# Editing a minibinder against a DUF4258 domain-containing protein

The target was a DUF4258 domain-containing protein from Hyphomicrobiales.

Target sequence: MENDAPKREARFQGKPDIAKMAEEIRRLASNSENVFWTKHARERMIERGIPVMTAHKVLREGQVYGEIMPGQNENEWKAKMVRNAKGNRDVGVVCVVKREDRLVVLTVEWEDLK

Starting binder sequence: EKKYKYDYYKALLEYLYDMLMKYFYEKFDGKDDEQADIIFQLITNATVKAEDAIEKEDAEDAEDAIAKLLLLLLLLKQ

Structure prediction before any mutation:
Amino acid sequence: MENDAPKREARFQGKPDIAKMAEEIRRLASNSENVFWTKHARERMIERGIPVMTAHKVLREGQVYGEIMPGQNENEWKAKMVRNAKGNRDVGVVCVVKREDRLVVLTVEWEDLK
Amino acid sequence: EKKYKYDYYKALLEYLYDMLMKYFYEKFDGKDDEQADIIFQLITNATVKAEDAIEKEDAEDAEDAIAKLLLLLLLLKQ
């Protein structure tokens, strides 16, 4: 029944372009109740001294950096948002847009320390 | 005069957040605890809501969110 033709039928053609992904991330982050932090993400923020408001502003006001990748589940998309923070340092936030209006933060990092 | 009120809220918010993170770390560092996830979510939601209310100069919402942060701080200090 289903066609497994390679190359032509990406799974639902659901990969957003960069502008659409950034817009969706910003829309979700406009309500803090949509944003969820993994244990790894919160530990990294504490270790690196990155305040949650700094990370949240990256989600609301940042730009997608690099490629948009599939998440663990079908129709979930992973991207890194980057924004220049205080002290003229870039902060990156790796997040997954889930289907249920959930934005899950996987990690937070100072971009100059990678 | 009203402008200085929100500068005060901003300073208070920064202080509360710093203290909350200090006590959160002391209580939950290294623990894979569902309570830690819940409390962290509560802290972050209230912090973001307080910041948003301050930017909008919405005193009632700012005070409400700050009060929630104060209650969370008291909880963590125990």
């Amino acid at each position: 029944m289903e066609n497994d033709a390679p190359k032509r039928e990406a799974r639902f053609q659901g990969k957003p372009d960069i502008a659409k992904m950034a817009e969706e991330i910003r829309r979700l982050a406009s309500n803090s109740e949509n944003v969820f932090w993994t244990k790894h993400a919160r530990e990294r923020m504490i270790e690196r001294g990155i305040p949650v408001m700094t990370a949240h502003k990256v989600l609301r006001e940042g730009q997608v950096y690099g490629e948009i990748m599939p998440g663990q589940n079908e129709n979930e998309w992973k991207a890194k948002m980057v924004r220049n923070a205080k002290g003229n340092r870039d902060v990156g936030v790796v997040c997954v847009v889930k289907r249920e209006d959930r934005l899950v933060v996987l990690t937070v990092e100072w971009e100059d320390l990678k | 005069e009203k402008k200085y009120k929100y500068d005060y809220y901003k300073a208070l918010l920064e202080y509360l957040y710093d203290m909350l993170m200090k006590y959160f770390y002391e209580k939950f560092d290294g623990k894979d605890d569902e309570q830690a996830d819940i409390i962290f979510q509560l802290i972050t939601n209230a912090t973001v809501k307080a910041e948003d209310a301050i930017e909008k100069e919405d005193a009632e919402d700012a005070e409400d969110a700050i009060a929630k942060l104060l209650l969370l701080l008291l909880l963590l200090k125990q």

Every structure and outcome here was computed, and none has been checked by experiment.

## Step 1: Aspartate 32 to arginine and aspartate 52 to glutamate

The predicted affinity was compromised when binder aspartate 32 was changed to arginine and aspartate 52 to glutamate. Asp32, in a binder loop, had rested against target Lys39, which the arginine only grazed. Asp52, on the binder's second helix, had formed a salt bridge with target Arg60, whereas the longer glutamate merely brushed His56 and Arg60. Placing a positive charge near a lysine may have hurt, as may losing the bridge, but the two effects could not be separated. The starting design remained the running best.

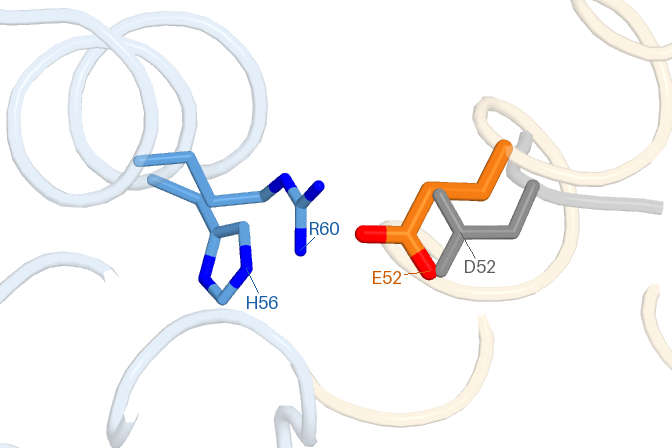
Binder aspartate 52 to glutamate, with the old side chain in gray, the new one in orange, and target His56 and Arg60 in blue. These views use one predicted model apiece and draw its polar contacts as dashes; the text counts only contacts that most of the models share.

## Step 2: Glutamate 51 to lysine

All told, the glutamate 51 to lysine variant was predicted to bind the target far more weakly. On the binder's second helix, Glu51 had packed against target Met53 and paired with target Lys57. The variant could not be placed on the target with confidence, so its contacts were unknown. A reasonable inference was that the charge reversal turned an attraction to Lys57 into a repulsion. The edit was dropped.

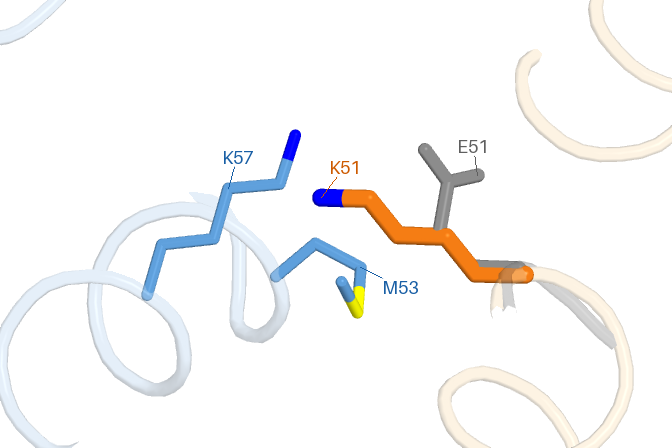
Binder glutamate 51 to lysine, with the variant laid onto the earlier design's pose beside target Met53 and Lys57.

## Step 3: Aspartate 29 to glutamate and threonine 47 to serine

Changing aspartate 29 to glutamate and threonine 47 to serine was modelled as enhancing the binder's affinity. Binder loop position 29 made no lasting contact with the target in either form. On the second helix, Thr47 had touched target Val52 and Met53, while serine, smaller by a methyl group, touched only Met53. Binder Tyr17 also gained contact with Met53, and binder Lys49 stopped packing against target Glu33.

The smaller residue may have let the binder settle differently around Met53, although neither edit was tested alone. Both were carried forward in the new running best.

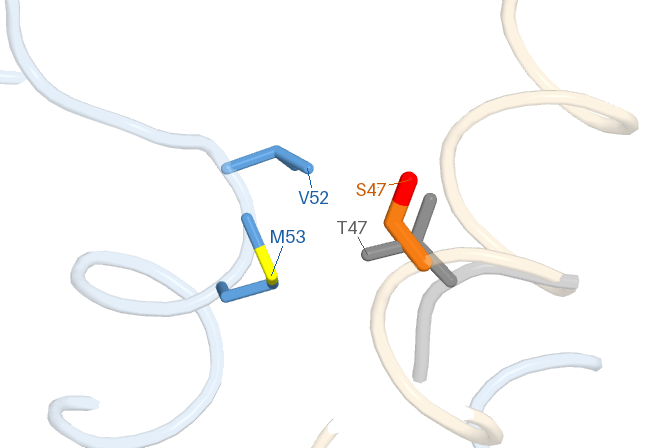
Binder threonine 47 to serine, shown with target Val52 and Met53.

## Step 4: Asparagine 45 to glutamine and aspartate 52 to asparagine

For the variant combining asparagine 45 to glutamine with aspartate 52 to asparagine, the predicted affinity held steady. Both sites lay on the binder's second helix. Asn45 had hydrogen-bonded to target Ser32, but glutamine only skimmed Ser32 and Glu33. The uncharged Asn52 gave up the salt bridge to target Arg60, and binder Phe40 picked up contact with target Val52. Either the lost polar interactions mattered little or the new packing offset them. Neither edit was kept.

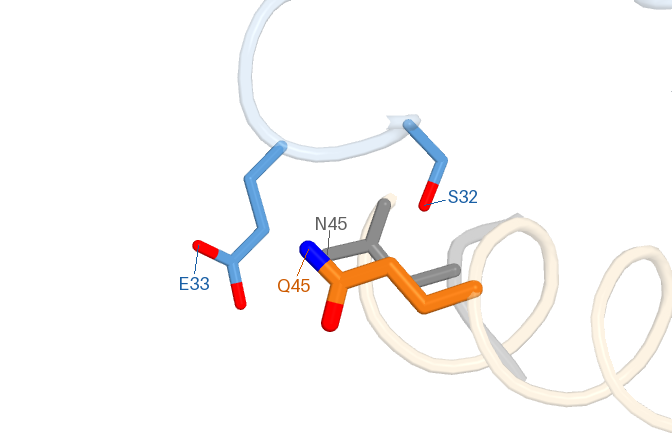
Binder asparagine 45 to glutamine, shown with target Ser32 and Glu33.

## Step 5: Phenylalanine 24 to asparagine

Relative to the running best, phenylalanine 24 to asparagine seemed to disfavor complex formation in the prediction. Phe24, on the binder's first helix, had lain against target Arg42, whose long side chain offers a good surface for an aromatic ring. The small, polar asparagine held no stable contact, and the binder adopted a different pose. The ring had probably helped to position the binder, and it stayed.

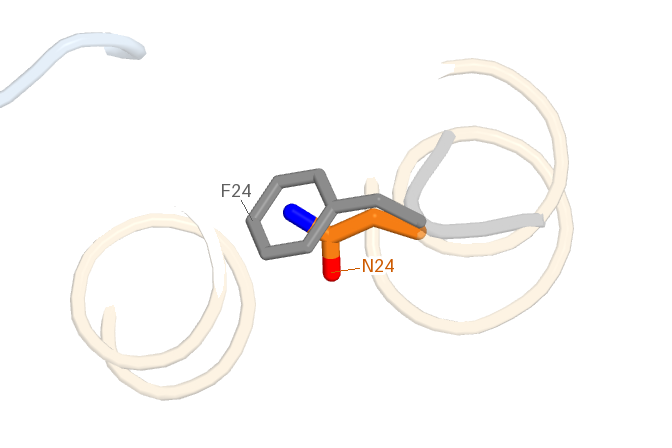
Binder phenylalanine 24 to asparagine, with the old binder laid onto the new pose and no target residue near enough to draw.

## Step 6: Tyrosine 25 to alanine

The computed affinity improved with tyrosine 25 to alanine. This first-helix tyrosine had packed against target Ile46 in the starting design, but in the running best it made only glancing contact, as did the alanine. The contacts therefore did not explain the gain, though they suggested that the ring had little to contribute at the interface. Ala25 joined the running best.

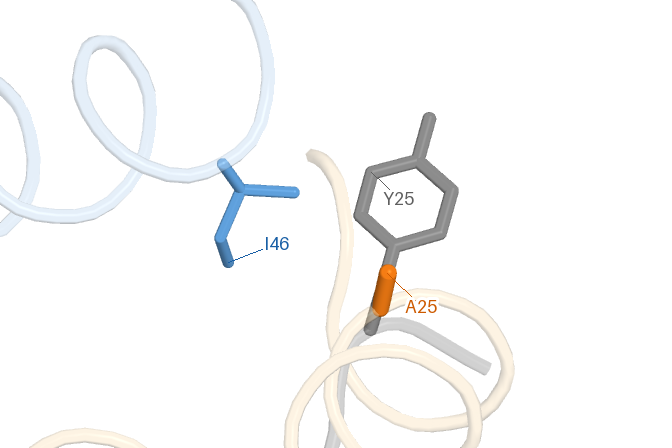
Binder tyrosine 25 to alanine, shown with target Ile46.

## Step 7: Phenylalanine 24 to tryptophan

All told, the phenylalanine 24 to tryptophan variant was expected to bind more weakly. Binder Phe24 now packed against both Arg42 and Ile46 of the target, and tryptophan reached the same residues. With the partners unchanged, the cause was not evident, but the larger ring may have fitted less comfortably. Aromatic character alone was apparently not enough, and phenylalanine was retained.

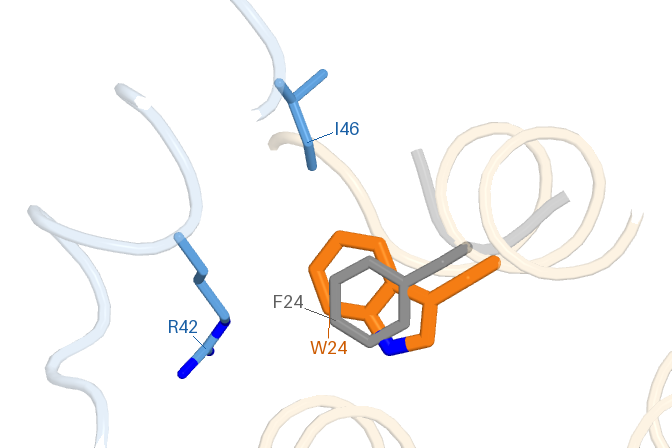
Binder phenylalanine 24 to tryptophan, shown with target Arg42 and Ile46.

## Step 8: Leucine 42 to isoleucine

For the binder in complex with the target, leucine 42 to isoleucine was predicted to be affinity-neutral. Although this position belonged to the second helix, which supplied much of the interface, neither residue engaged the target consistently. The swap preserved size and hydrophobicity, so little effect was unsurprising. It was not adopted.

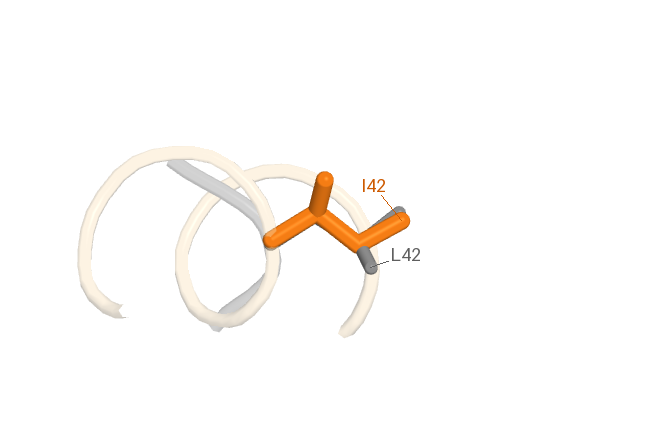
Binder leucine 42 to isoleucine, with no target residue close enough to show.

## Step 9: Glutamate 51 to alanine and aspartate 52 to leucine

With glutamate 51 to alanine and aspartate 52 to leucine, the modelled affinity declined. Binder Ala51 kept the contact with target Met53 that the glutamate had made. Leu52 lay against target Arg60 but could not form the aspartate's salt bridge. Binder Glu55 paired with Arg60 instead, while also coming close to the like charge of target Glu61, and binder Asn45 lost its hydrogen bond to target Ser32.

Removing neighboring acids from a helix facing basic target residues may have been the problem. The Asp52 bridge alone was a doubtful explanation, since step 4 had lost it without a net cost. Both edits were discarded.

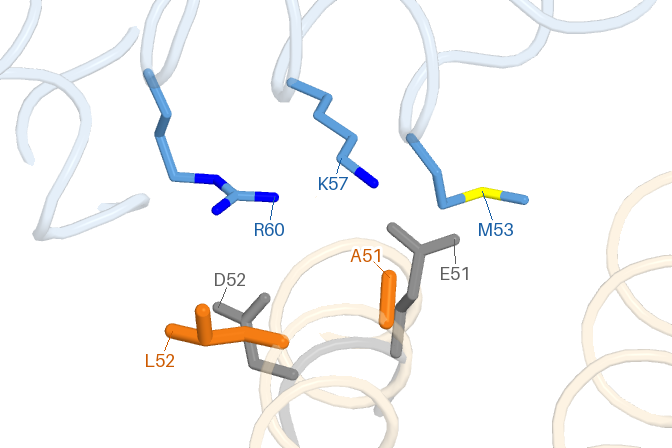
Binder glutamate 51 to alanine and aspartate 52 to leucine, shown with target Met53, Lys57 and Arg60.

## Step 10: Aspartate 61 to alanine

Relative to the running best, aspartate 61 to alanine appeared to leave predicted complex formation unaffected. The position sat on the binder's third helix and had no regular contact with the target before or after. Removing this charge thus broke no interaction between the proteins. The running best did not change.

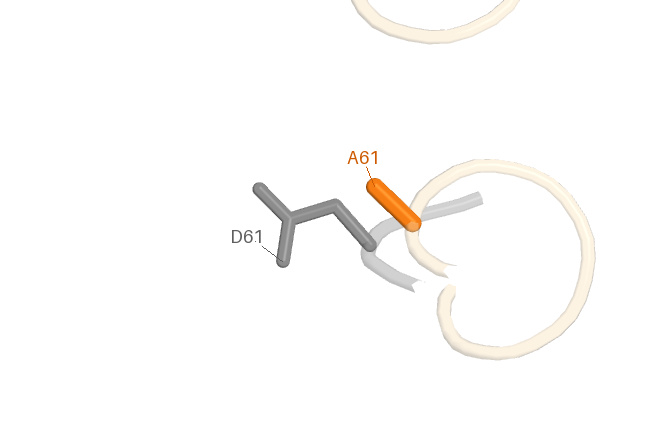
Binder aspartate 61 to alanine, with no target residue within drawing range.

## Step 11: Tyrosine 17 to arginine and lysine 31 to asparagine

The predicted affinity was severely compromised by tyrosine 17 to arginine together with lysine 31 to asparagine. From the binder's first helix, Tyr17 had covered target Pro51, Val52 and Met53 and hydrogen-bonded to the backbone of Val52. Arginine retained only a faint contact with Met53. Binder loop position 31 just brushed target Lys39 and Arg42 in both forms. Elsewhere, binder Leu13 came away from Met53, and binder Glu55 lost a salt bridge with target Lys57.

Tyrosine suited this site because its ring could cover nonpolar side chains while its hydroxyl could reach a backbone group. Its loss was the likelier cause, though the edits were not separated. Neither was carried forward.

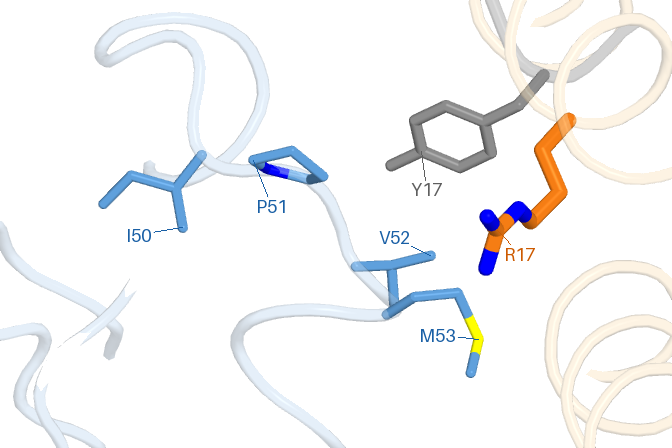
Binder tyrosine 17 to arginine, shown with target Ile50, Pro51, Val52 and Met53.

## Step 12: Phenylalanine 24 to threonine

All told, the phenylalanine 24 to threonine variant was computed to bind much more weakly. Threonine did not maintain the ring's contacts with target Arg42 and Ile46, and the pose shifted. The losses spread along the binder: Tyr17 left target Pro51, Met21 left target Ile46, and Phe40 left target Trp37.

Taken with asparagine and tryptophan, this suggested that the site needed a ring of about phenylalanine's size, since the smaller residues lost contact and the larger one also fared worse. Phe24 again stayed.

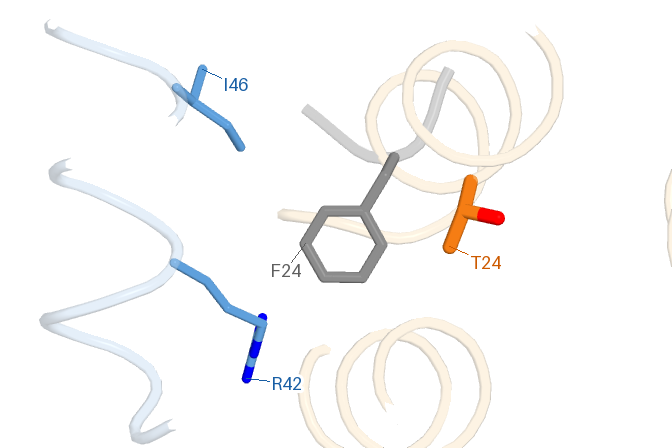
Binder phenylalanine 24 to threonine, shown with target Arg42 and Ile46.

## Step 13: Threonine 44 to alanine

In the modelled complex, threonine 44 to alanine was an affinity-enhancing change. Thr44, on the binder's second helix, had packed against target Trp37 and Val52. Alanine touched only Val52, but binder Phe40, one turn away, now reached Val52 as well.

Trimming the side chain may have made room for that ring and removed a hydroxyl from a largely nonpolar patch. Alanine also favors helices more than threonine does. The variant became the running best.

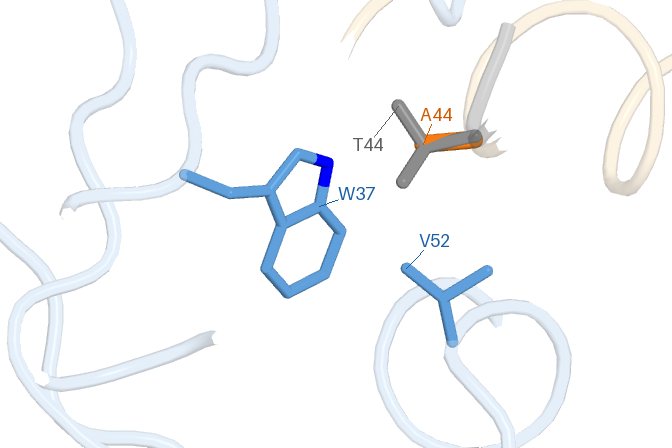
Binder threonine 44 to alanine, shown with target Trp37 and Val52.

## Step 14: Leucine 71 to isoleucine

For the leucine 71 to isoleucine variant, the expected affinity held steady. This position on the binder's third helix made no persistent contact with the target as either residue. Moving a branch point in such a side chain offered nothing new to the interface, and the edit was set aside.

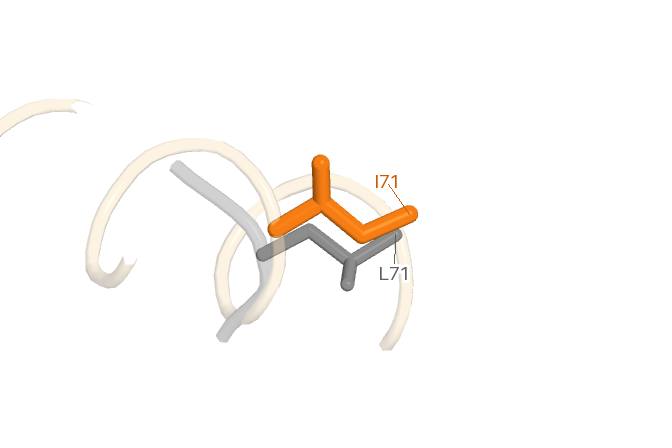
Binder leucine 71 to isoleucine, with no target residue near enough to appear.

## Step 15: Lysine 56 to alanine

Relative to the running best, lysine 56 to alanine seemed to make no difference to predicted complex formation. Binder Lys56 lay on the second helix, just past the acidic residues facing the target, but neither it nor alanine held a contact there. Its positive charge appeared to be neither help nor hindrance, and lysine remained.

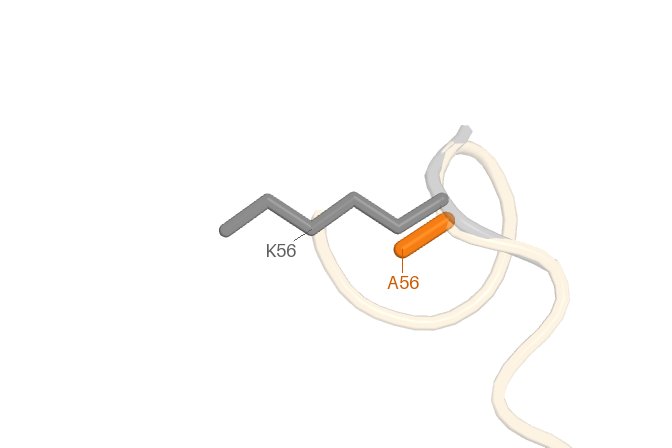
Binder lysine 56 to alanine, with no target residue close enough to draw.

## Step 16: Aspartate 33 to glutamate and aspartate 37 to alanine

The predicted affinity was essentially unaltered by aspartate 33 to glutamate combined with aspartate 37 to alanine. Asp37, on the binder's second helix, had formed a salt bridge with target Arg42, which alanine scarcely touched. In the preceding loop, binder Asp33 had lacked a firm contact, whereas the longer Glu33 packed against target Lys39 and bridged to Arg42. Binder Lys10 also came near the like charge of target Lys86.

The bridge had thus moved from one acid to another, although that did not establish that it was needed. The pair was not kept.

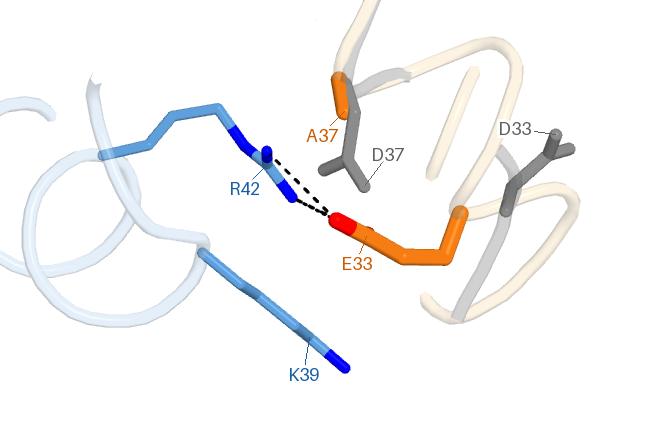
Binder aspartate 33 to glutamate and aspartate 37 to alanine, shown with target Lys39 and Arg42.

## Step 17: Aspartate 37 to alanine

All told, the variant with only aspartate 37 to alanine was predicted to bind about as well as the running best. The salt bridge to target Arg42 disappeared again, and binder Gln41 lost its hydrogen bond to the backbone of target Trp37. The bridge therefore seemed dispensable, and the glutamate in step 16 had brought no evident benefit. Exposed charge pairs often contribute little because water competes for both partners. The running best was left as it was.

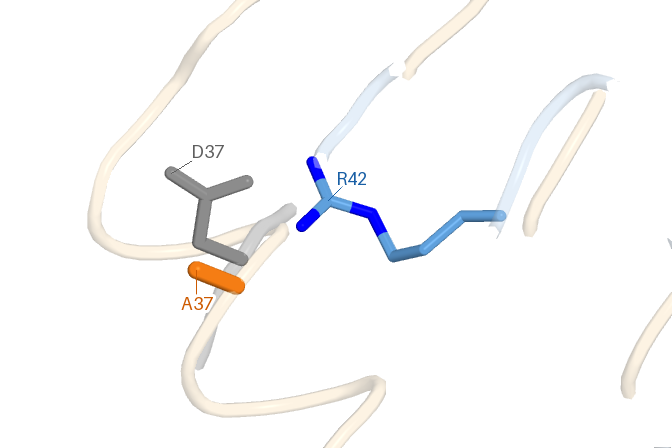
Binder aspartate 37 to alanine, shown with target Arg42.

## The final design

The best design overall came from step 13. It carried tyrosine 25 to alanine, aspartate 29 to glutamate, threonine 44 to alanine and threonine 47 to serine. Its predicted binding was far better than that of the starting design, and its interface was modelled with confidence.

Final binder sequence: EKKYKYDYYKALLEYLYDMLMKYFAEKFEGKDDEQADIIFQLIANASVKAEDAIEKEDAEDAEDAIAKLLLLLLLLKQ

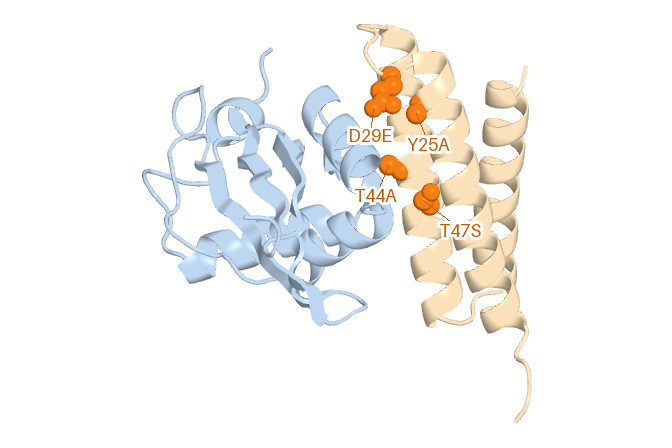
The whole final complex, with the target in pale blue, the binder in pale orange, and the side chains that differ from the start as orange spheres.

## What the target wanted from a binder

The predictions favored well-fitted aromatic residues on the binder's first helix. Tyr17 covered target Pro51, Val52 and Met53 and bonded to the Val52 backbone, while phenylalanine, the best residue tried at position 24, lay against target Arg42 and Ile46. Binder Leu13 and Met21 added packing against target Met53 and Ile46, respectively.

On the second helix, binder Phe40 contacted target Trp37, Arg42, Met45 and Val52, Gln41 bonded to the backbone of a target strand, and Val48 rested against target Ser32 and His56, though none of these binder residues was varied. Nearby, the predictions favored small side chains: alanine at 44 and, less certainly because it arrived with another edit, serine at 47. Alanine was also preferred to tyrosine at first-helix position 25.

Acidic residues at binder positions 51, 52 and 55 appeared to suit the target surface around Lys57 and Arg60. Individual salt bridges could be expendable, as that of binder Asp37 was, and single edits away from the interface changed little. The predictions argued against a positive charge at binder position 51, against removing the acids at 51 and 52 together, against a small polar residue or a larger ring at 24, and probably against giving up Tyr17.